The target is the translation initiation factor IF-2 N-terminal domain-containing protein from Bradyrhizobium.

Target sequence: MTDSSAELARLMKVSEAIVAELERQGVADAVADLGFDPMRMAKAVIRAADGDVVPFPGATRPGPTSSG

Starting antibody Fv, with heavy (H:) and light (L:) chains each numbered sequentially: VH: QITLKESGPTLVKPTQTLTLTCTVSGFSLTKYFVHWIRQPPGKALEWLGVIYSKGSAKYNAAFMSRLTITKDNSKNQVVLTMNNMDPVDTATYYCARFVLVLAAYDYWGQGTLVTVSS VL: DIQMTQSPSSLSASVGDRVTITCKASQDIDGSLAWYQQKPGKAPKLLIYDASIRHTGVPDRFSGSGYGTDFTFTISSLQPEDIATYFCQQSYGGIITFGQGTKLEIK

Backbone model:
Amino acid sequence: MTDSSAELARLMKVSEAIVAELERQGVADAVADLGFDPMRMAKAVIRAADGDVVPFPGATRPGPTSSG
Amino acid sequence: QITLKESGPTLVKPTQTLTLTCTVSGFSLTKYFVHWIRQPPGKALEWLGVIYSKGSAKYNAAFMSRLTITKDNSKNQVVLTMNNMDPVDTATYYCARFVLVLAAYDYWGQGTLVTVSS
Amino acid sequence: DIQMTQSPSSLSASVGDRVTITCKASQDIDGSLAWYQQKPGKAPKLLIYDASIRHTGVPDRFSGSGYGTDFTFTISSLQPEDIATYFCQQSYGGIITFGQGTKLEIK
């Protein structure tokens, strides 16, 4: 099992959950009419959920700095 | 098993109204969108419109003055009505299931060729 | 409306060749692009969605890439059964437009 396969599976699962909740709330038609993009939303949600969390105060660890 | 099937007349005279029915199976019209798309012989696909889950519709601006899409969820049917047919409207007409998370059509009907001529 | 300009209009290639087809959108559509295969007399079949994700059951030789306006579809090693017309489709803004198609033949 590769990380790419797991990443795609997670992306699809999140995308489907977003659409299912929009359907439950009764707004799926409206957002589809406006051009809502579930994949872009899912990627943004995953990025926010996987964002860096400081493991402990005062630790020196490489942050999200560009080194290349 | 997910299927869509177009049915209706295959020959229509100029100025007449075309009515096509898409009968679906294996999924609910309250959860998926169904689109109508046509393909003139040897030419590109043209999107006609969509019927949304709650029954509102959106149409291609080029056709909206003579196009109506409706549905009956309990009969699993989506109906295309197109007024004032012309020989340039000769095409294979498809209904297809649009999946919002894919932004694409994962299942298509077999299509029905509609010829508009005297 | 967003226009999709597909090239080439037709293409002849040998079995085993790498085949590349492009679609260019008239404006930025993010990754909201799908690729279809259509054999004569048949409905289109979904190959690629979201520019690069293969649909279930699609062989690995089919791939897609791109973001924004420029999109590429590749068959890495052409097979005899790949004779078909290939289309791109965009859905940005809830309006659907298709490329004019690329007819692929085996020479």

Every structure and outcome here is a computed prediction, with nothing measured at the bench.

## Trial 1: H:Y52N

With H:Y52N introduced, predicted affinity for the target falls sharply. In the starting design, our first template, H:Tyr52 of CDR-H2 lies against target Asp29, Ala32 and Asp33 and hydrogen-bonds to Asp33. The asparagine variant cannot be placed reliably on the target. A short amide probably cannot cover the helix surface as the ring does.

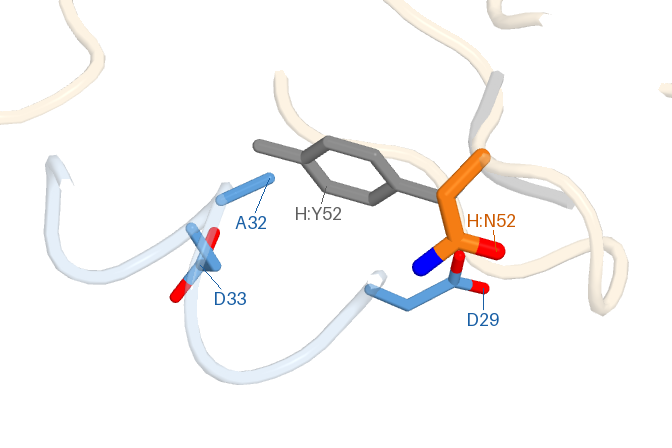
H:Y52N overlaid on the template's pose, with the old side chain gray, the new one orange, and target Asp29, Ala32 and Asp33 blue. Each close-up shows one of several predicted models, with close polar atoms joined by dashes; the discussion ignores those that don't recur across predictions.

## Trial 2: L:G31S

Note re L:G31S: leaves predicted affinity about as is. L:Gly31 in CDR-L1 grazes target Arg40, while serine grazes target Lys43 instead. One marginal contact replaces another, and the template keeps glycine.

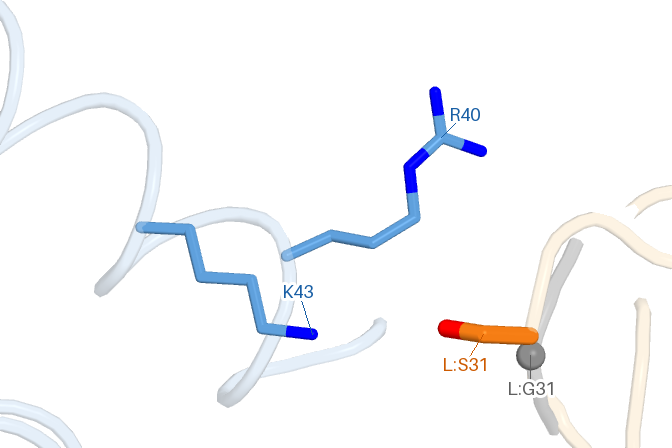
L:G31S beside target Arg40 and Lys43.

## Trial 3: H:Y52F

Flagging H:Y52F: predicted to bind much like the template. Phenylalanine still rests on target Asp29, Ala32 and Asp33 but gives up the hydrogen bond to Asp33. This suggests that the ring matters more than its hydroxyl. Tyrosine stays.

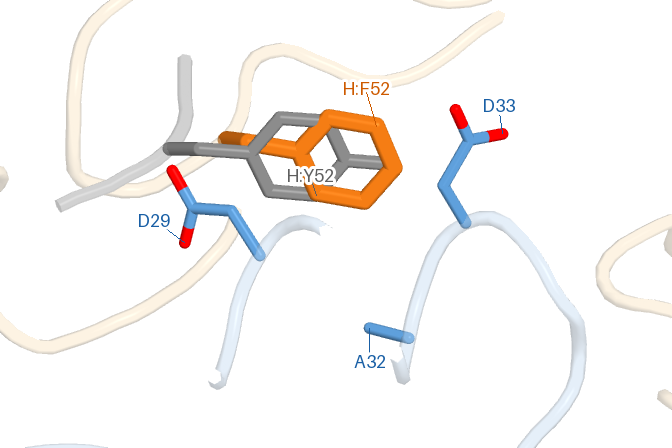
H:Y52F with target Asp29, Ala32 and Asp33.

## Trial 4: H:L100I

With H:L100I in place, modelled affinity drops steeply. H:Leu100 in CDR-H3 sits against a hydrophobic patch formed by target Val19, Ala32 and Pro38. The isoleucine variant has no dependable pose and is set aside. The two residues are the same size, so branching next to the backbone may be the problem.

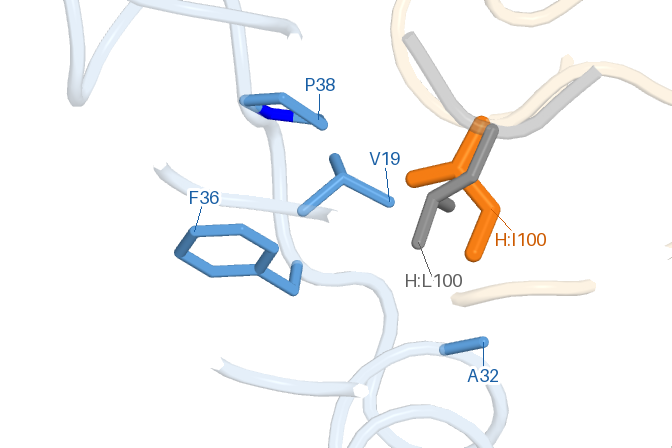
H:L100I overlaid on the template's pose, with target Val19, Ala32, Phe36 and Pro38.

## Trial 5: H:F33L

Note re H:F33L: greatly weakens predicted affinity. H:Phe33 in CDR-H1 covers target Ala32, and with leucine the binding mode becomes uncertain. A flat ring plausibly fits over the small alanine better than a branched aliphatic group does. The swap is dropped.

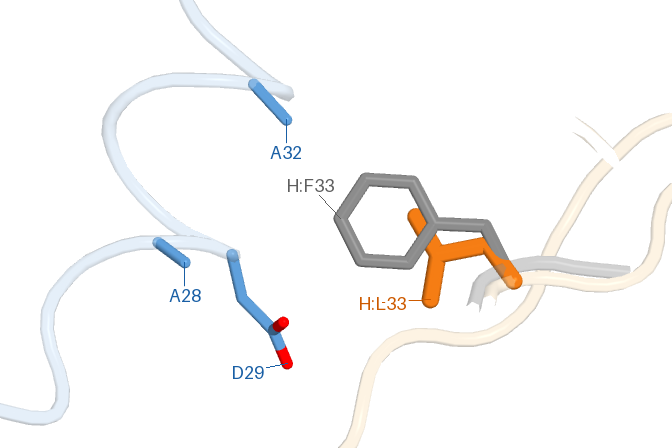
H:F33L superimposed on the template's pose, near target Ala28, Asp29 and Ala32.

## Trial 6: H:L102I

Flagging H:L102I: computed binding is essentially that of the template. H:Leu102 in CDR-H3 only brushes target Met12. Isoleucine brushes target Met39 as well, and neighbouring H:Val101 gains packing against target Val19. These additions bring no evident benefit, so leucine remains.

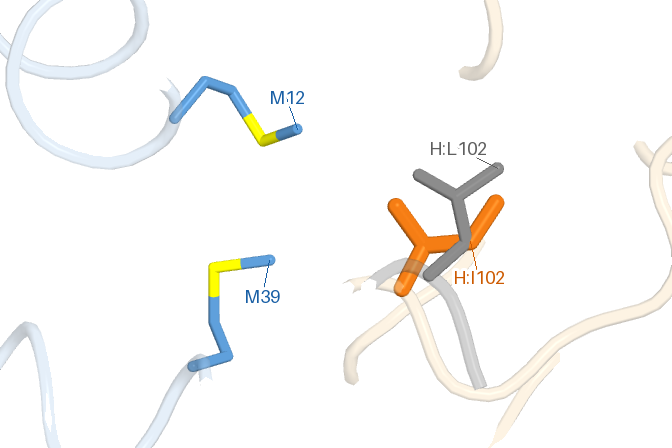
H:L102I with target Met12 and Met39.

## Trial 7: L:G31Y

With L:G31Y introduced, predicted affinity falls. Glycine makes only glancing contact with target Arg40, and the tyrosine variant yields no trustworthy arrangement to inspect. Since serine is tolerated, bulk is a possible cause. The template is unchanged.

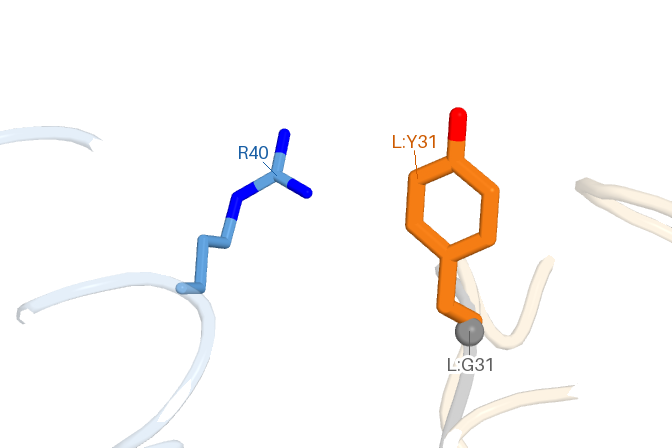
L:G31Y near target Arg40.

## Trial 8: H:L100F

Note re H:L100F: improves predicted affinity for the target. Phenylalanine keeps leucine's contacts with target Val19, Ala32 and Pro38 and also reaches Val31 and Phe36. The larger ring appears to fill more of this nonpolar patch where helix meets loop. The variant becomes the template.

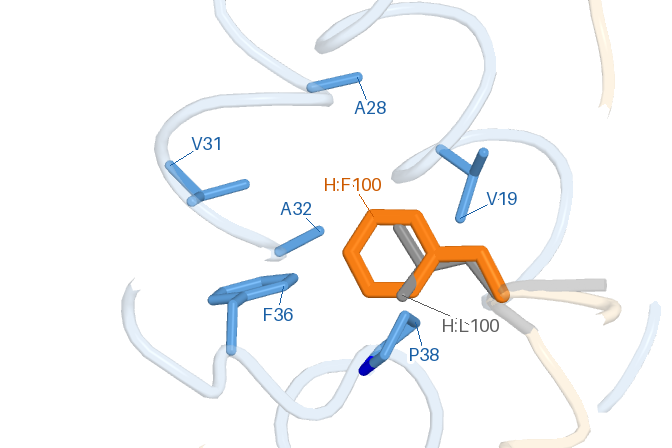
H:L100F among target Val19, Ala28, Val31, Ala32, Phe36 and Pro38.

## Trial 9: H:Y52T

Flagging H:Y52T: predicted to be far looser than the template. Here H:Tyr52 lies across target Asp29, Ala32 and Asp33 without its earlier hydrogen bond. Threonine leaves the complex poorly defined and is not kept. As with asparagine, loss of the broad ring is the likely cost.

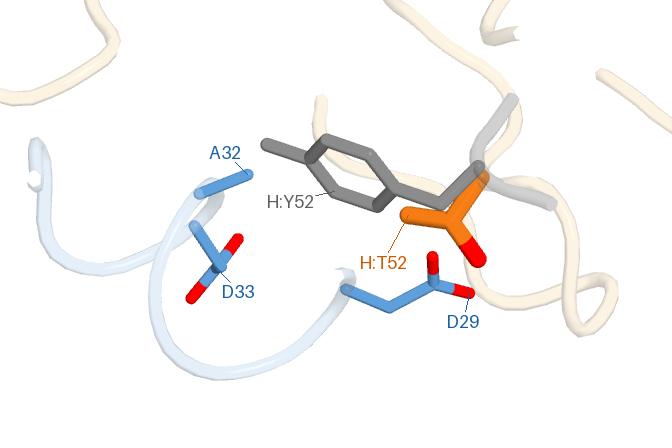
H:Y52T overlaid on the template's pose, with target Asp29, Ala32 and Asp33.

## Trial 10: H:F33Y

With H:F33Y added, computed affinity rises. Tyrosine retains the contact with target Ala32 and both packs against and hydrogen-bonds to target Asp29, whose carboxylate is a natural partner for a hydroxyl. Nearby, H:Lys54 trades its packing on that aspartate for a hydrogen bond to the backbone of target Gly26. The template now carries H:F33Y+H:L100F.

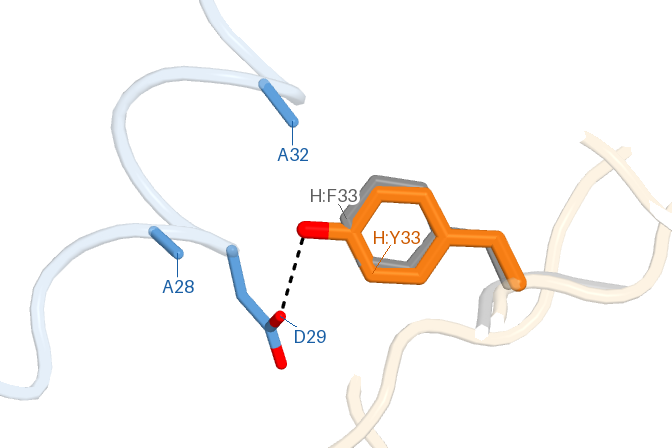
H:F33Y with target Ala28, Asp29 and Ala32.

## Trial 11: L:G94T

Note re L:G94T: severely weakens modelled affinity. L:Gly94 in CDR-L3 lightly touches target Ala32 and Gly35, and the threonine variant finds no convincing placement. There may be too little room for a side chain, or the loop may need glycine's backbone freedom. The contacts do not settle which, and glycine stays.

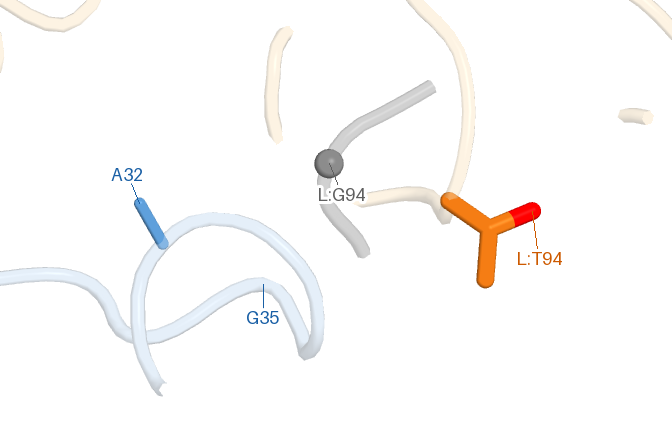
L:G94T superimposed on the template's pose, beside target Ala32 and Gly35.

## Trial 12: H:Y52I

Flagging H:Y52I: expected to bind much more loosely than the template. H:Tyr52 currently rests on target Asp29 and Asp33, whereas isoleucine gives no reliable complex and is dropped. Hydrophobicity alone seems insufficient, since among the replacements at this position only aromatic phenylalanine holds up.

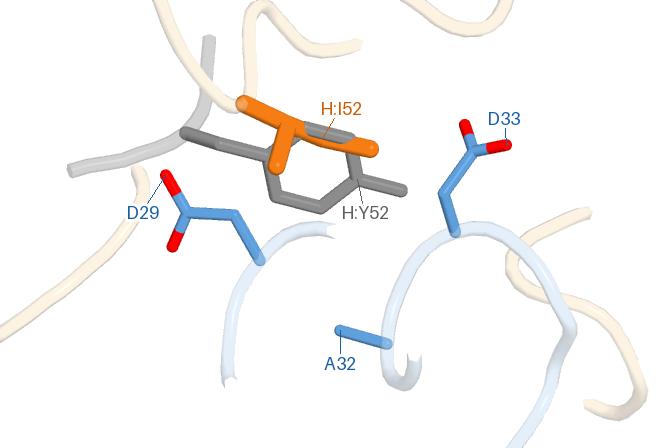
H:Y52I overlaid on the template's pose, with target Asp29, Ala32 and Asp33.

## Trial 13: H:A103L

With H:A103L introduced, predicted affinity rises sharply. H:Ala103 in CDR-H3 has no consistent contact with the target, while leucine extends far enough to pack against target Asp37. Leucine cannot pair with that loop residue's charge, so the benefit may come from filling a gap, although this contact does not fully explain so large a gain. The swap joins the template.

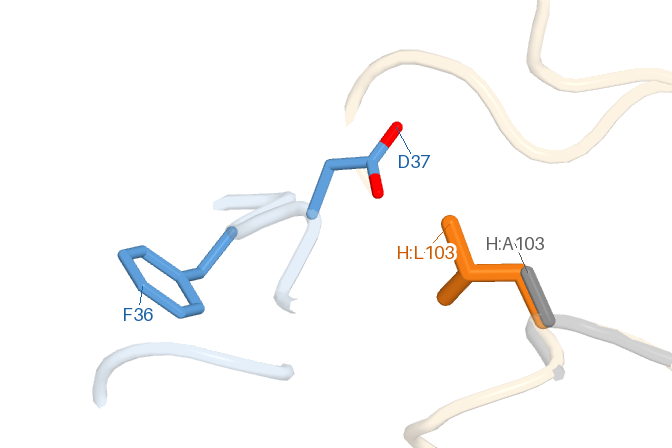
H:A103L with target Phe36 and Asp37.

## Trial 14: H:Y33F

Note re H:Y33F: greatly reduces predicted affinity. Removing the hydroxyl costs both the hydrogen bond and the packing with target Asp29, leaving the ring on target Ala32 alone. H:Lys54 settles back against the aspartate but evidently does not compensate. This reversal supports the hydroxyl as the source of the gain in trial 10, and tyrosine is retained.

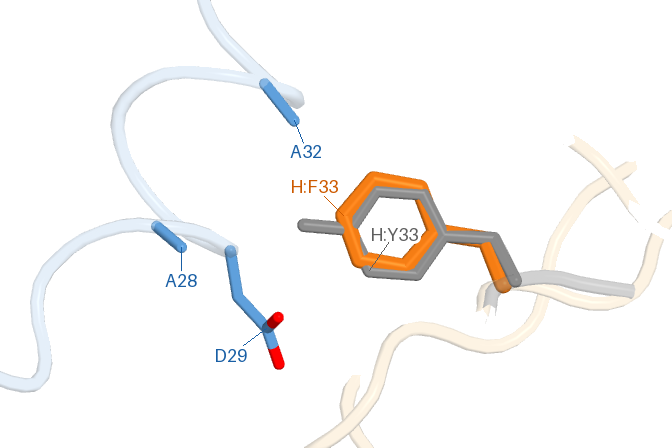
H:Y33F with target Ala28, Asp29 and Ala32.

## Trial 15: H:F100R

Flagging H:F100R: probably indistinguishable from the template in modelled affinity. H:Phe100 now contacts target Val19, Ala28, Val31, Ala32, Phe36 and Pro38. Of these, arginine keeps only Val19, but it also lies against target Glu23 and forms a salt bridge with it. Elsewhere, L:Tyr49 loses its packing on target Met12.

The charge pair may offset the lost hydrophobic contact. Like leucine and phenylalanine, arginine is unbranched next to the backbone, which fits the reading of trial 4. The template keeps phenylalanine.

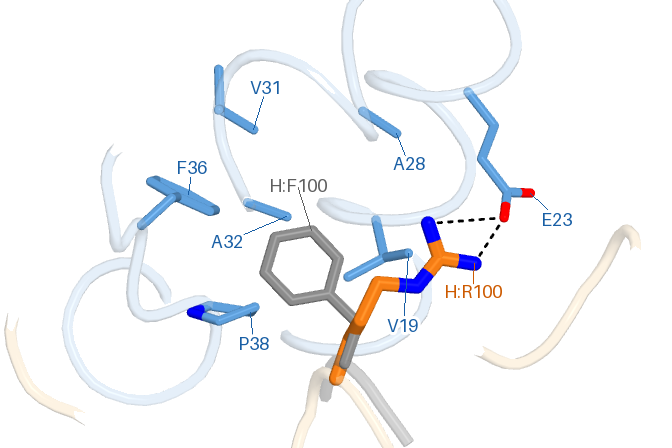
H:F100R among target Val19, Glu23, Ala28, Val31, Ala32, Phe36 and Pro38.

## Trial 16: H:V34I

With H:V34I in place, computed affinity holds about steady. Neither valine nor isoleucine at this CDR-H1 position makes lasting contact with the target, so the extra carbon apparently has little bearing on the interface. The swap is not carried forward.

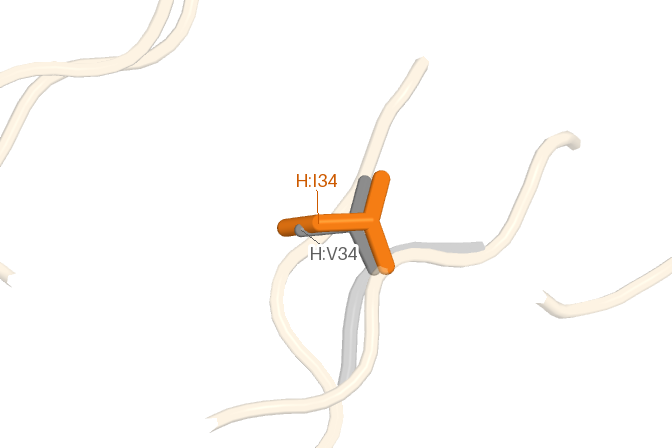
H:V34I, with no target residue near enough to be drawn.

## The best design and what the predictions favor

The best of the series is H:F33Y+H:L100F+H:A103L. It is predicted to bind far better than the start, with a confidently modelled interface.

Final sequence: VH: QITLKESGPTLVKPTQTLTLTCTVSGFSLTKYYVHWIRQPPGKALEWLGVIYSKGSAKYNAAFMSRLTITKDNSKNQVVLTMNNMDPVDTATYYCARFVFVLLAYDYWGQGTLVTVSS VL: DIQMTQSPSSLSASVGDRVTITCKASQDIDGSLAWYQQKPGKAPKLLIYDASIRHTGVPDRFSGSGYGTDFTFTISSLQPEDIATYFCQQSYGGIITFGQGTKLEIK

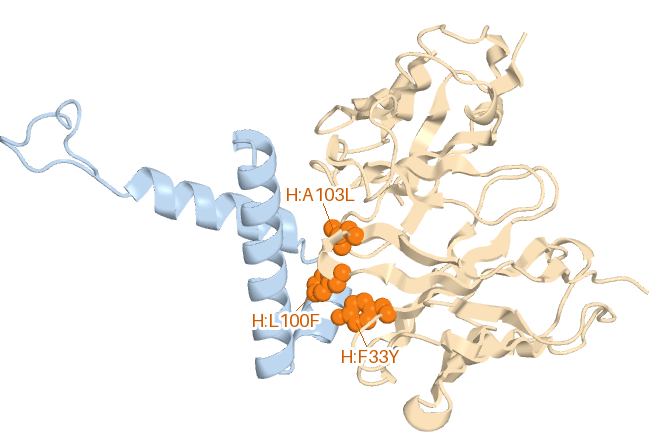
The whole final complex, with the target pale blue, the binder pale orange, and the side chains changed by H:F33Y+H:L100F+H:A103L as orange spheres.

Along the target helix bearing Asp29, Ala32 and Asp33, the predictions favor aromatic rings. H:Tyr33 benefits from its hydroxyl, which bonds to target Asp29, while H:52 accepts tyrosine or phenylalanine. H:Ser53, H:Lys54 and H:Lys58 add hydrogen bonds to the same helix, though none is varied here.

In CDR-H3, the predictions favor side chains with reach. At H:100, phenylalanine covers the hydrophobic patch around target Val19 and Pro38, and arginine does about as well while pairing with target Glu23. At H:103, leucine reaches target Asp37 and is strongly preferred to alanine.

The rest of the modelled interface is largely untested. H:Val101, H:Leu102 and L:Tyr49 gather around target Met12, and L:Ile53 meets target Leu8. L:Ser32 hydrogen-bonds to target Asp37, and L:Asp50 forms a salt bridge with target Lys43 while sitting near the like charge of that same aspartate.

The predictions argue against nonaromatic residues at H:33 and H:52, isoleucine at H:100, a bulky tyrosine at L:31, and threonine in place of L:Gly94.